The target is a glycosyltransferase from Bacillota.

Target sequence: MIFVTVGTHEQQFNRLLEKIDILKEQGVITEEVIAQIGYSDYQPRTFKYEKLLSFIEMNNYAAEADLIITHGGPASIFLAYSHNKIPVVVPRQKKYDEHIDNHQLIFAKRLANENKIILVEEIDELKSLLSNKDNLHDKYKSKGESNKVAFVERFEKEISSLIKS

Starting minibinder: ELEEIFEELEELEELTDKLPEKVKNVFNDLDIEFLELYEEDPDFDEDELRKLVKLMIEVAKKFDYDF

A model of the two together, with the target as the first chain:
Amino acid sequence: MIFVTVGTHEQQFNRLLEKIDILKEQGVITEEVIAQIGYSDYQPRTFKYEKLLSFIEMNNYAAEADLIITHGGPASIFLAYSHNKIPVVVPRQKKYDEHIDNHQLIFAKRLANENKIILVEEIDELKSLLSNKDNLHDKYKSKGESNKVAFVERFEKEISSLIKS
Amino acid sequence: ELEEIFEELEELEELTDKLPEKVKNVFNDLDIEFLELYEEDPDFDEDELRKLVKLMIEVAKKFDYDF
């Protein structure tokens, strides 16, 4: 099963949903697909979808999924990590009128550089990626032996410096 | 709990979506650090994770108030 999320932004994300329909029709995707489509107007023809999902529904689908494809909001990525999965991220882009700026694209590129997600910037890349699903099961995450106490302390200091009492 | 962290991250996304792009990029940095911490150690204390997200929410609200 493939779980697809596009977030709850008001802008359309039909670019992803249309491509998934095409890939299902072409037989590139043979698995069941379940999608949270948010406010996107496109109505999938080949797979089950809902506008919004409860956390329980999101969590159950994320646990069941063999692959998670998402717009890449921090909450969606967090949910994938809670199920030990590296998501495929298709970030919203300003040039496609999917967001007012490119902050999600910049965010996704940085995570991809650290091998924390699988980036699909241009939607045509999705076909070749899904045609070679065995490569998706390769570990993309970096295993660092970090000093977690020092990391947490640094993080809290950065946040506190932004808050002026 | 996982549900509370998820919902707070969603709240943070909604708050930061309304801020100027350069401020959103600051929150991008914080979100990346949070996600890397959790991905590398999913057994990390959930109460501490939640405190970090709540601090980010507090900062986001102060930027919204100041604008």

Every structure and outcome described here comes from a model's predictions, not from an experiment.

Q: What do the replacements E39F, D41N and L52Q do to target engagement?

A: Probably little, so the starting design remains the template, the design to beat. In the binder's helix 2, Phe39 gives up a salt bridge to target Lys116 but reaches Ile86. In the following loop, Asn41 loses a salt bridge to target Lys148 and meets Ser146. In helix 3, Gln52 keeps target Phe155 and adds Phe151. The new contacts may offset the lost charge pairs.

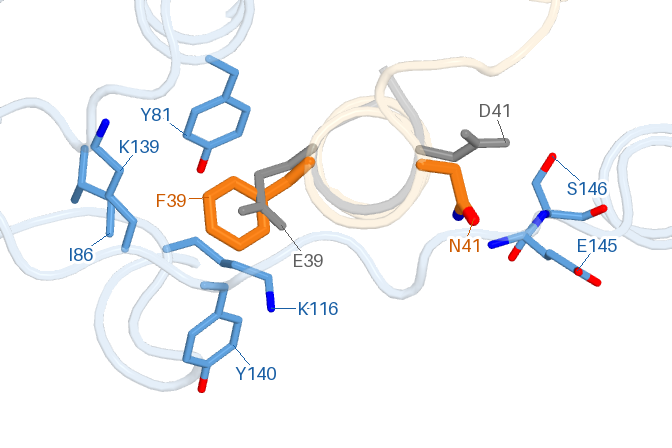
E39F and D41N near target Tyr81, Ile86, Lys116 and Ser146, with old side chains gray, new ones orange and target residues blue. Dashes in these pictures mark polar contacts in a single prediction; a bond that most other predictions lack is treated as absent in the text.

Q: Are L2Y, E48H and L52M likely to make the binder stickier?

A: No, likely far less sticky, and the template stays. Tyr2, in helix 1, touches target Phe78 and Ser82 as leucine did. In helix 3, His48 removes a like-charge encounter with target Glu156 and meets Val152, while Met52 adds Phe151. Binder Phe44 loses target Val152, but that also happened in the first candidate, so the contacts do not explain the drop.

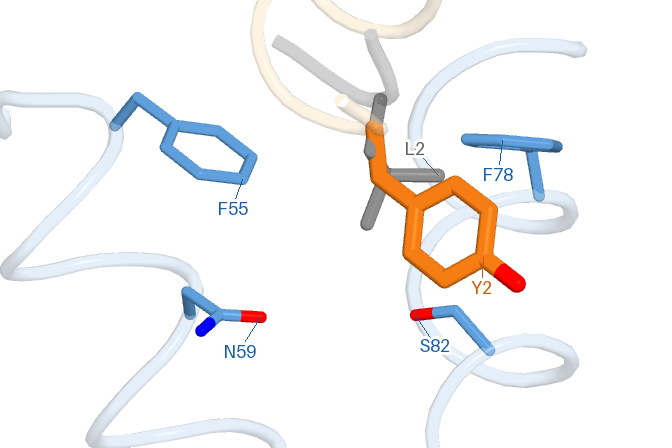
L2Y beside target Phe55, Asn59, Phe78 and Ser82.

Q: Does the candidate with D31I, P42Y and K62Q bind more tightly or more loosely than the template?

A: Neither; it is predicted to bind about as well and is set aside. Ile31, in helix 2, lies against target Pro74 and Phe107 just as aspartate did, so a greasier side chain finds no new partner. Loop position 42 has no lasting target contact either way, and Gln62, in helix 3, only grazes target Ile163, which lysine rested against.

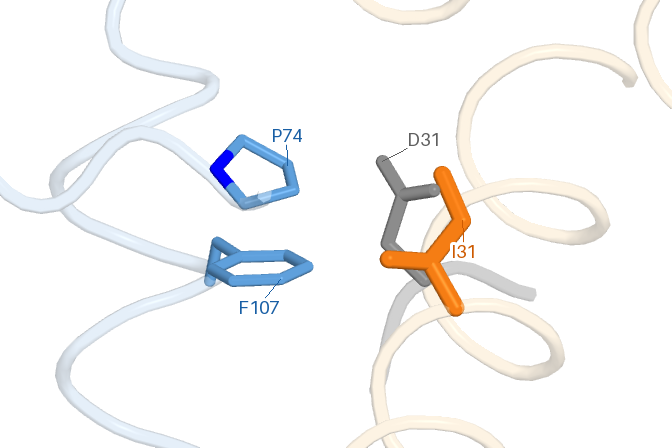
D31I beside target Pro74 and Phe107.

Q: Are E3L and E39W predicted to strengthen or weaken binding?

A: Neither; predicted binding stays about the same, as does the template. Leu3, in helix 1, keeps glutamate's contact with target Phe55. Trp39 spreads onto target Asn84, Ile86 and Lys143, hydrogen bonding to the last through its backbone, but forfeits the Lys116 salt bridge. Again, an aromatic ring here may simply trade charge pairing for surface contact.

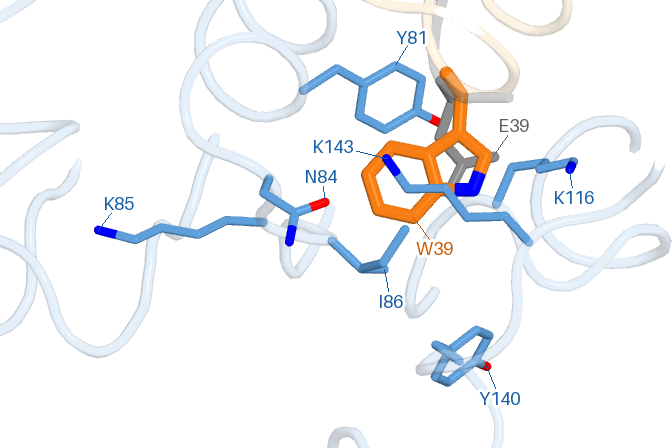
E39W among target Tyr81, Asn84, Ile86, Lys116 and Lys143.

Q: What follows for target engagement from L2K, E40D and D41N?

A: Probably stronger engagement, and this candidate becomes the template. Lys2 keeps leucine's contacts with target Phe78 and Ser82, adds Phe55, and hydrogen bonds to Asn59, Ser82 and His83. Lysine's hydrocarbon stem suits the aromatic rings, while its amino tip suits their polar neighbors. Asp40, ending helix 2, preserves the salt bridge to target Lys116, and Asn41 touches Lys148 without its former salt bridge. Lys2 is a plausible source of the gain, though it is not tested alone.

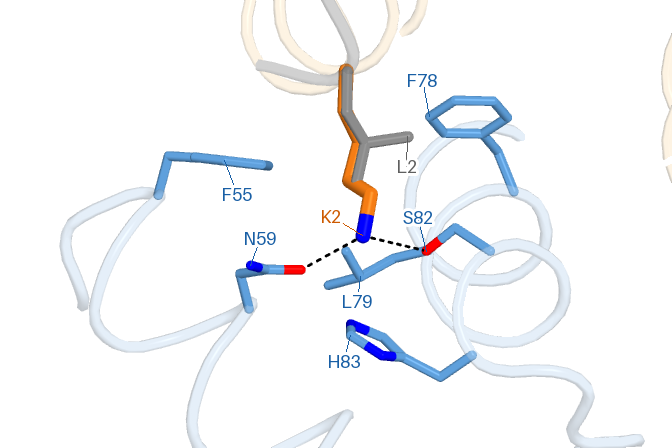
L2K among target Phe55, Asn59, Phe78, Ser82 and His83.

Q: Is the binder likely to be stickier with L9F and V26I?

A: No, likely less sticky, so neither is kept. In helix 1, Phe9 adds target Pro74 to leucine's partners, Ala75 and Phe78. In helix 2, Ile26 keeps target Leu162 and adds Glu158. However, binder Lys2 loses its hydrogen bond to target His83, and binder Phe6 loses target Phe78. The bulkier side chains may disturb how the helices sit.

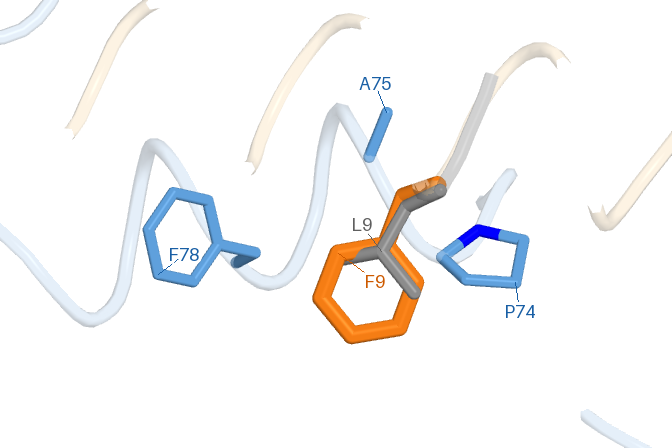
L9F beside target Pro74, Ala75 and Phe78.

Q: With E36S and K51R, is binding tighter or looser than the template's?

A: Tighter, the model predicts, and both replacements are carried forward. Glu36, in helix 2, sat close to the target's equally negative Glu114; the small, neutral Ser36 hydrogen bonds to it instead. In helix 3, Lys51 had no stable partner, whereas Arg51 forms a salt bridge with target Glu156. Both changes suit these acidic residues, so either or both could be responsible.

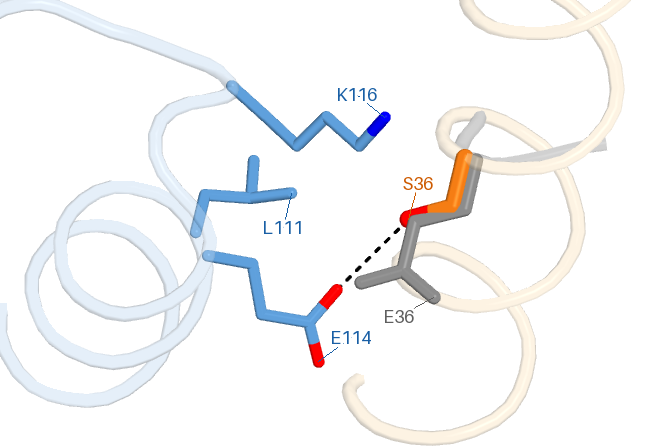
E36S near target Leu111, Glu114 and Lys116.

Q: Should I5R, L9M and L30M strengthen or weaken binding?

A: They are predicted to weaken it greatly, and the template stands. In helix 1, Arg5 still touches target Phe78, and Met9 adds Pro74 to Ala75 and Phe78. In helix 2, Met30 keeps target Phe155, Glu158 and Ile159. Such similar contacts explain little. Placing a charge against Phe78 could be costly, as could swapping leucines for more flexible methionines.

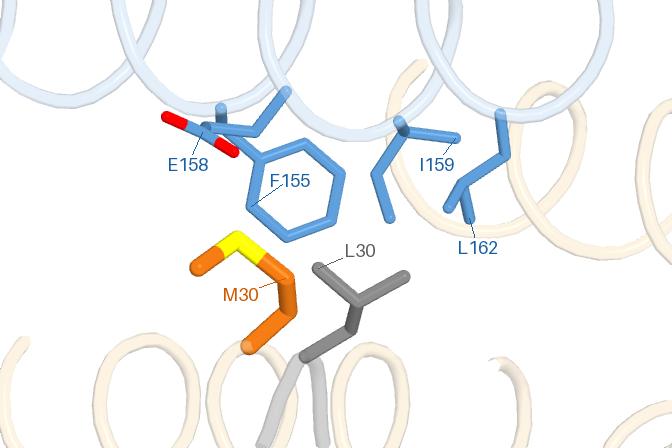
L30M near target Phe155, Glu158, Ile159 and Leu162.

Q: How do D29S, L37F and V59L affect target engagement?

A: They probably strengthen it, making this candidate the new template. In helix 2, Ser29 turns a salt bridge with target Arg110 into a hydrogen bond, and Phe37 keeps Phe151 while reaching Lys148. In helix 3, Leu59 meets the same target residues as valine: Ile159, Leu162 and Ile163. Larger nonpolar side chains may fit this largely hydrophobic helix face more snugly, though no replacement can be credited individually.

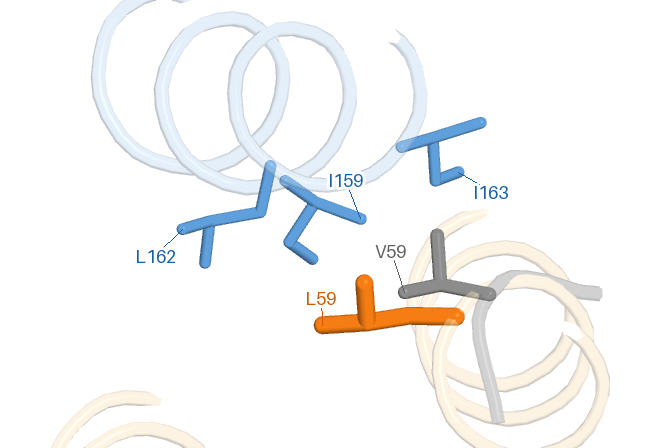
V59L against target Ile159, Leu162 and Ile163.

Q: Do I32A and F34W promise a stickier binder?

A: No, stickiness is likely unchanged, and neither is adopted. Both lie in helix 2. Ala32, although smaller, still touches target Phe107, Arg110 and Leu111. Phe34 only brushed target Phe151 and Phe155, whereas Trp34 rests against Phe78 and Phe155. Bulk gained at one position may balance bulk lost at the other, or both may matter little.

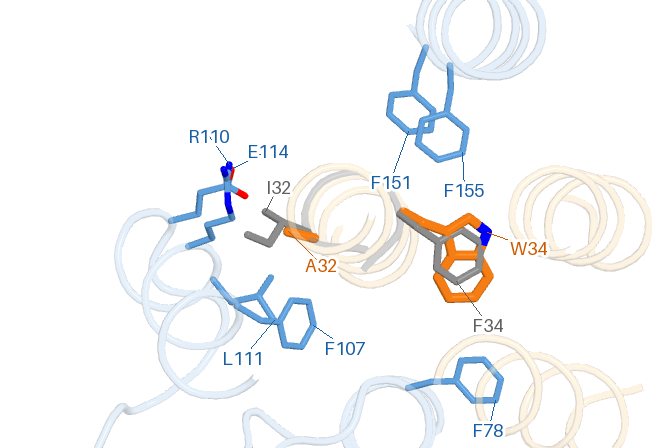
I32A and F34W near target Phe78, Phe107, Arg110, Leu111 and Phe155.

Q: Does the D17Q and L30N candidate hold the target more tightly or more loosely?

A: Far more loosely, by prediction, so the template is retained. In helix 1, Gln17 hydrogen bonds to target His9 rather than His99, which it still touches. Leu30 lay against target Phe155, Glu158 and Ile159; the polar Asn30 leaves them and only skims Phe151 and Arg154. Losing that hydrophobic contact is a plausible cause, although D17Q may contribute.

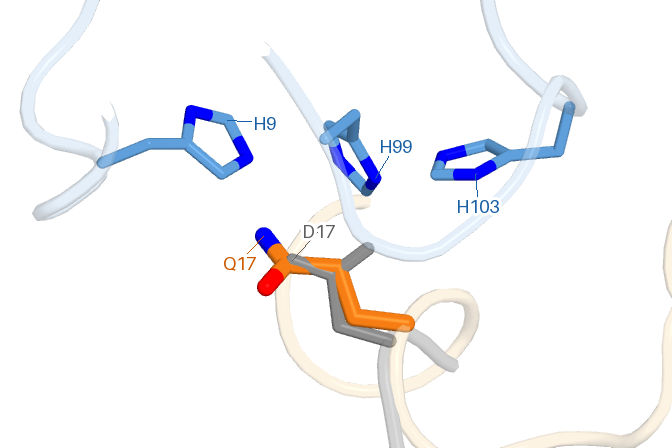
D17Q near target His9, His99 and His103.

Q: Is binding expected to strengthen or weaken with E7K, N28G and D31A?

A: Neither; predicted binding holds about level, and the template is unchanged. Position 7, in helix 1, makes no sustained target contact with either charge. In helix 2, Gly28 loses asparagine's hydrogen bond to the backbone of target His103 and hardly reaches Phe107. Ala31 keeps target Phe107 but loses Pro74. The original polar side chains appear to contribute little.

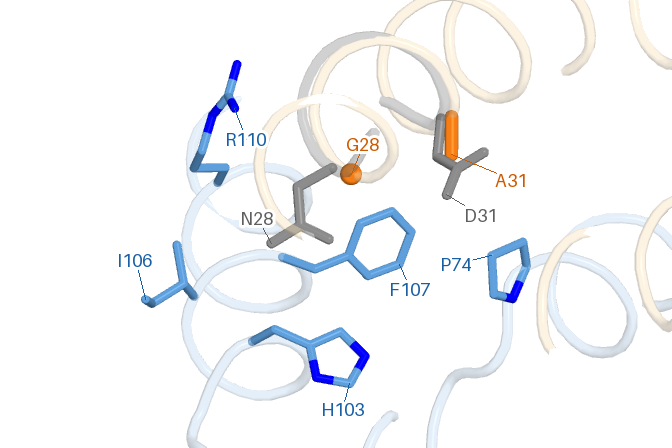
N28G and D31A near target Pro74, His103 and Phe107.

Q: What consequence do F6M and D40R have for target engagement?

A: Probably none to speak of, so they are left behind. Met6, in helix 1, keeps phenylalanine's contacts with target Phe55, Ala75, Phe78 and Leu79, suggesting that a ring is not essential. Arg40 replaces the salt bridge to target Lys116 with a meeting of like charges. The lack of a net penalty hints that this charge pair matters little.

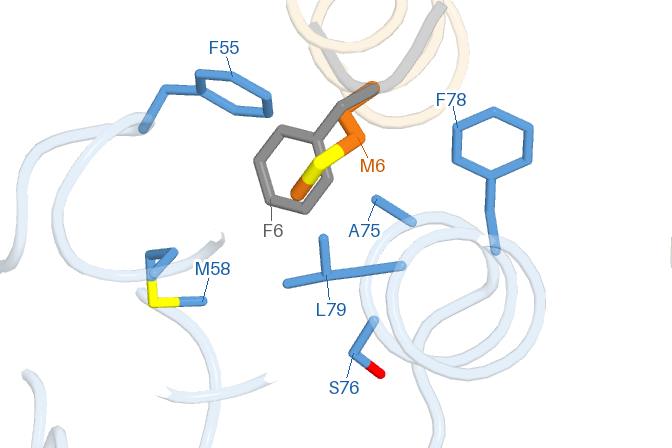
F6M among target Phe55, Ala75, Phe78 and Leu79.

Q: Are K2L, I5R and F34H likely to make the binder stickier?

A: No, likely far less sticky, and the template stays. The model cannot place this candidate reliably, so its contacts are unknown. Leu2 cannot make lysine's hydrogen bonds, Arg5 brings a charge where isoleucine met target Phe78, and His34 makes a marginal contact position more polar. I5R has now appeared in two large predicted drops, which casts suspicion on it without isolating it.

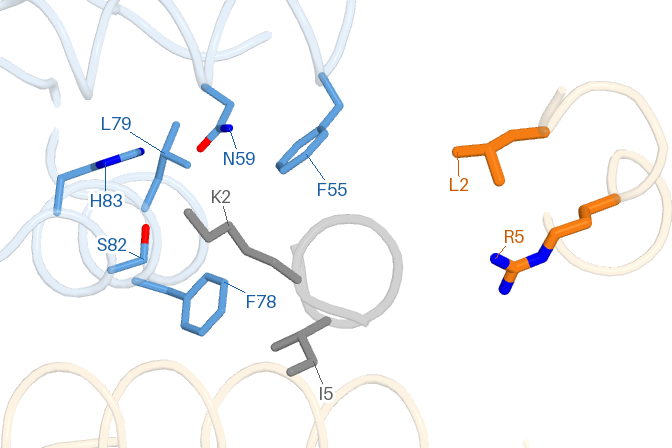
K2L and I5R, laid onto the template's pose, near target Phe55, Asn59, Phe78, Ser82 and His83.

Q: Compared with the template, does the F6Y and E48I candidate bind more tightly or more loosely?

A: Neither; it is expected to bind about as well and is not carried forward. Tyr6 keeps target Phe55, Ala75, Phe78 and Leu79, with no hydrogen bond to them from its added hydroxyl. Ile48 settles against target Val152, which glutamate scarcely reached, but binder Glu13 loses its hydrogen bond to the backbone of target Ala75. These small changes may cancel.

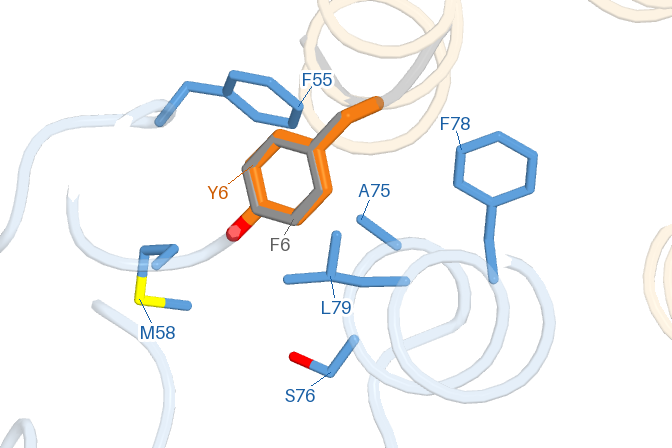
F6Y among target Phe55, Ala75, Phe78 and Leu79.

Q: Are N28S, D31T and Y38A predicted to strengthen or weaken binding?

A: Neither; predicted binding stays about the same, and the template remains. All are in helix 2. Ser28 still hydrogen bonds to target His103 but loses Phe107, and Thr31 keeps Pro74 and Phe107. Ala38 retains target Phe78 while giving up Tyr81 and Ser82. Even the large tyrosine seems dispensable in this combination.

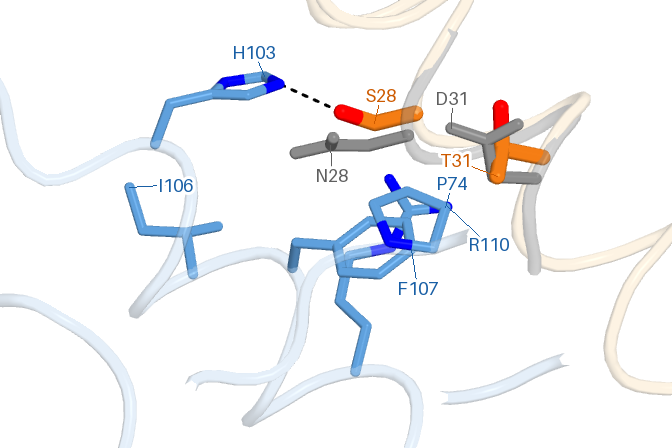
N28S and D31T near target Pro74, His103 and Phe107.

Q: Which design is best overall?

A: The ninth candidate, which is predicted to bind far better than the starting design, with a confidently modelled interface. It carries L2K, D29S, E36S, L37F, E40D, D41N, K51R and V59L.

Final sequence: EKEEIFEELEELEELTDKLPEKVKNVFNSLDIEFLSFYEDNPDFDEDELRRLVKLMIELAKKFDYDF

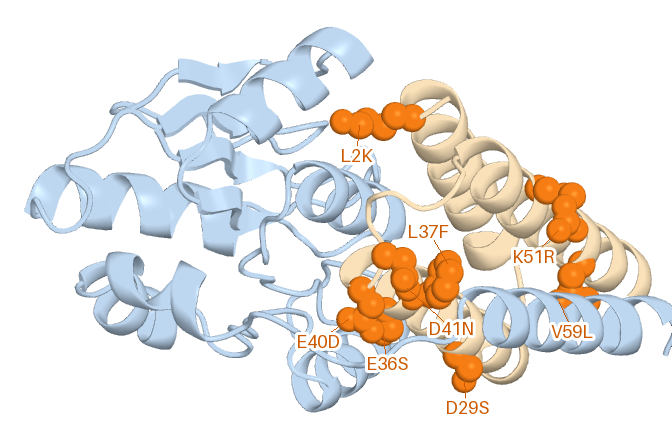
The whole final complex, with the target pale blue, the binder pale orange and side chains that differ from the start as orange spheres.

Q: What does this target want from a binder?

A: The predictions favor hydrophobic coverage of two surfaces, though replacements came in groups and individual roles are inferred. Around target Ala75 and Phe78, the best design places Ile5, Leu9, Leu35 (never varied) and a large side chain at position 6, where phenylalanine, methionine and tyrosine all appear acceptable. Along the target helix bearing Phe151, Phe155, Ile159 and Leu162, the favored binder residues are Leu30, Phe37 and Leu59.

Around those surfaces, the predictions favor complementary polar groups: binder Lys2 reaching target Asn59, Ser82 and His83, a small neutral Ser36 beside target Glu114, and a positive Arg51 facing target Glu156. Binder positions 28, 31 and 39 appear tolerant, and extra contacts alone do not ensure a predicted gain.

The changes to avoid are arginine at position 5, departures from leucine at 9 or 30, and tyrosine or leucine in place of lysine at 2. Every candidate that introduced one of these is predicted to bind more weakly than its template.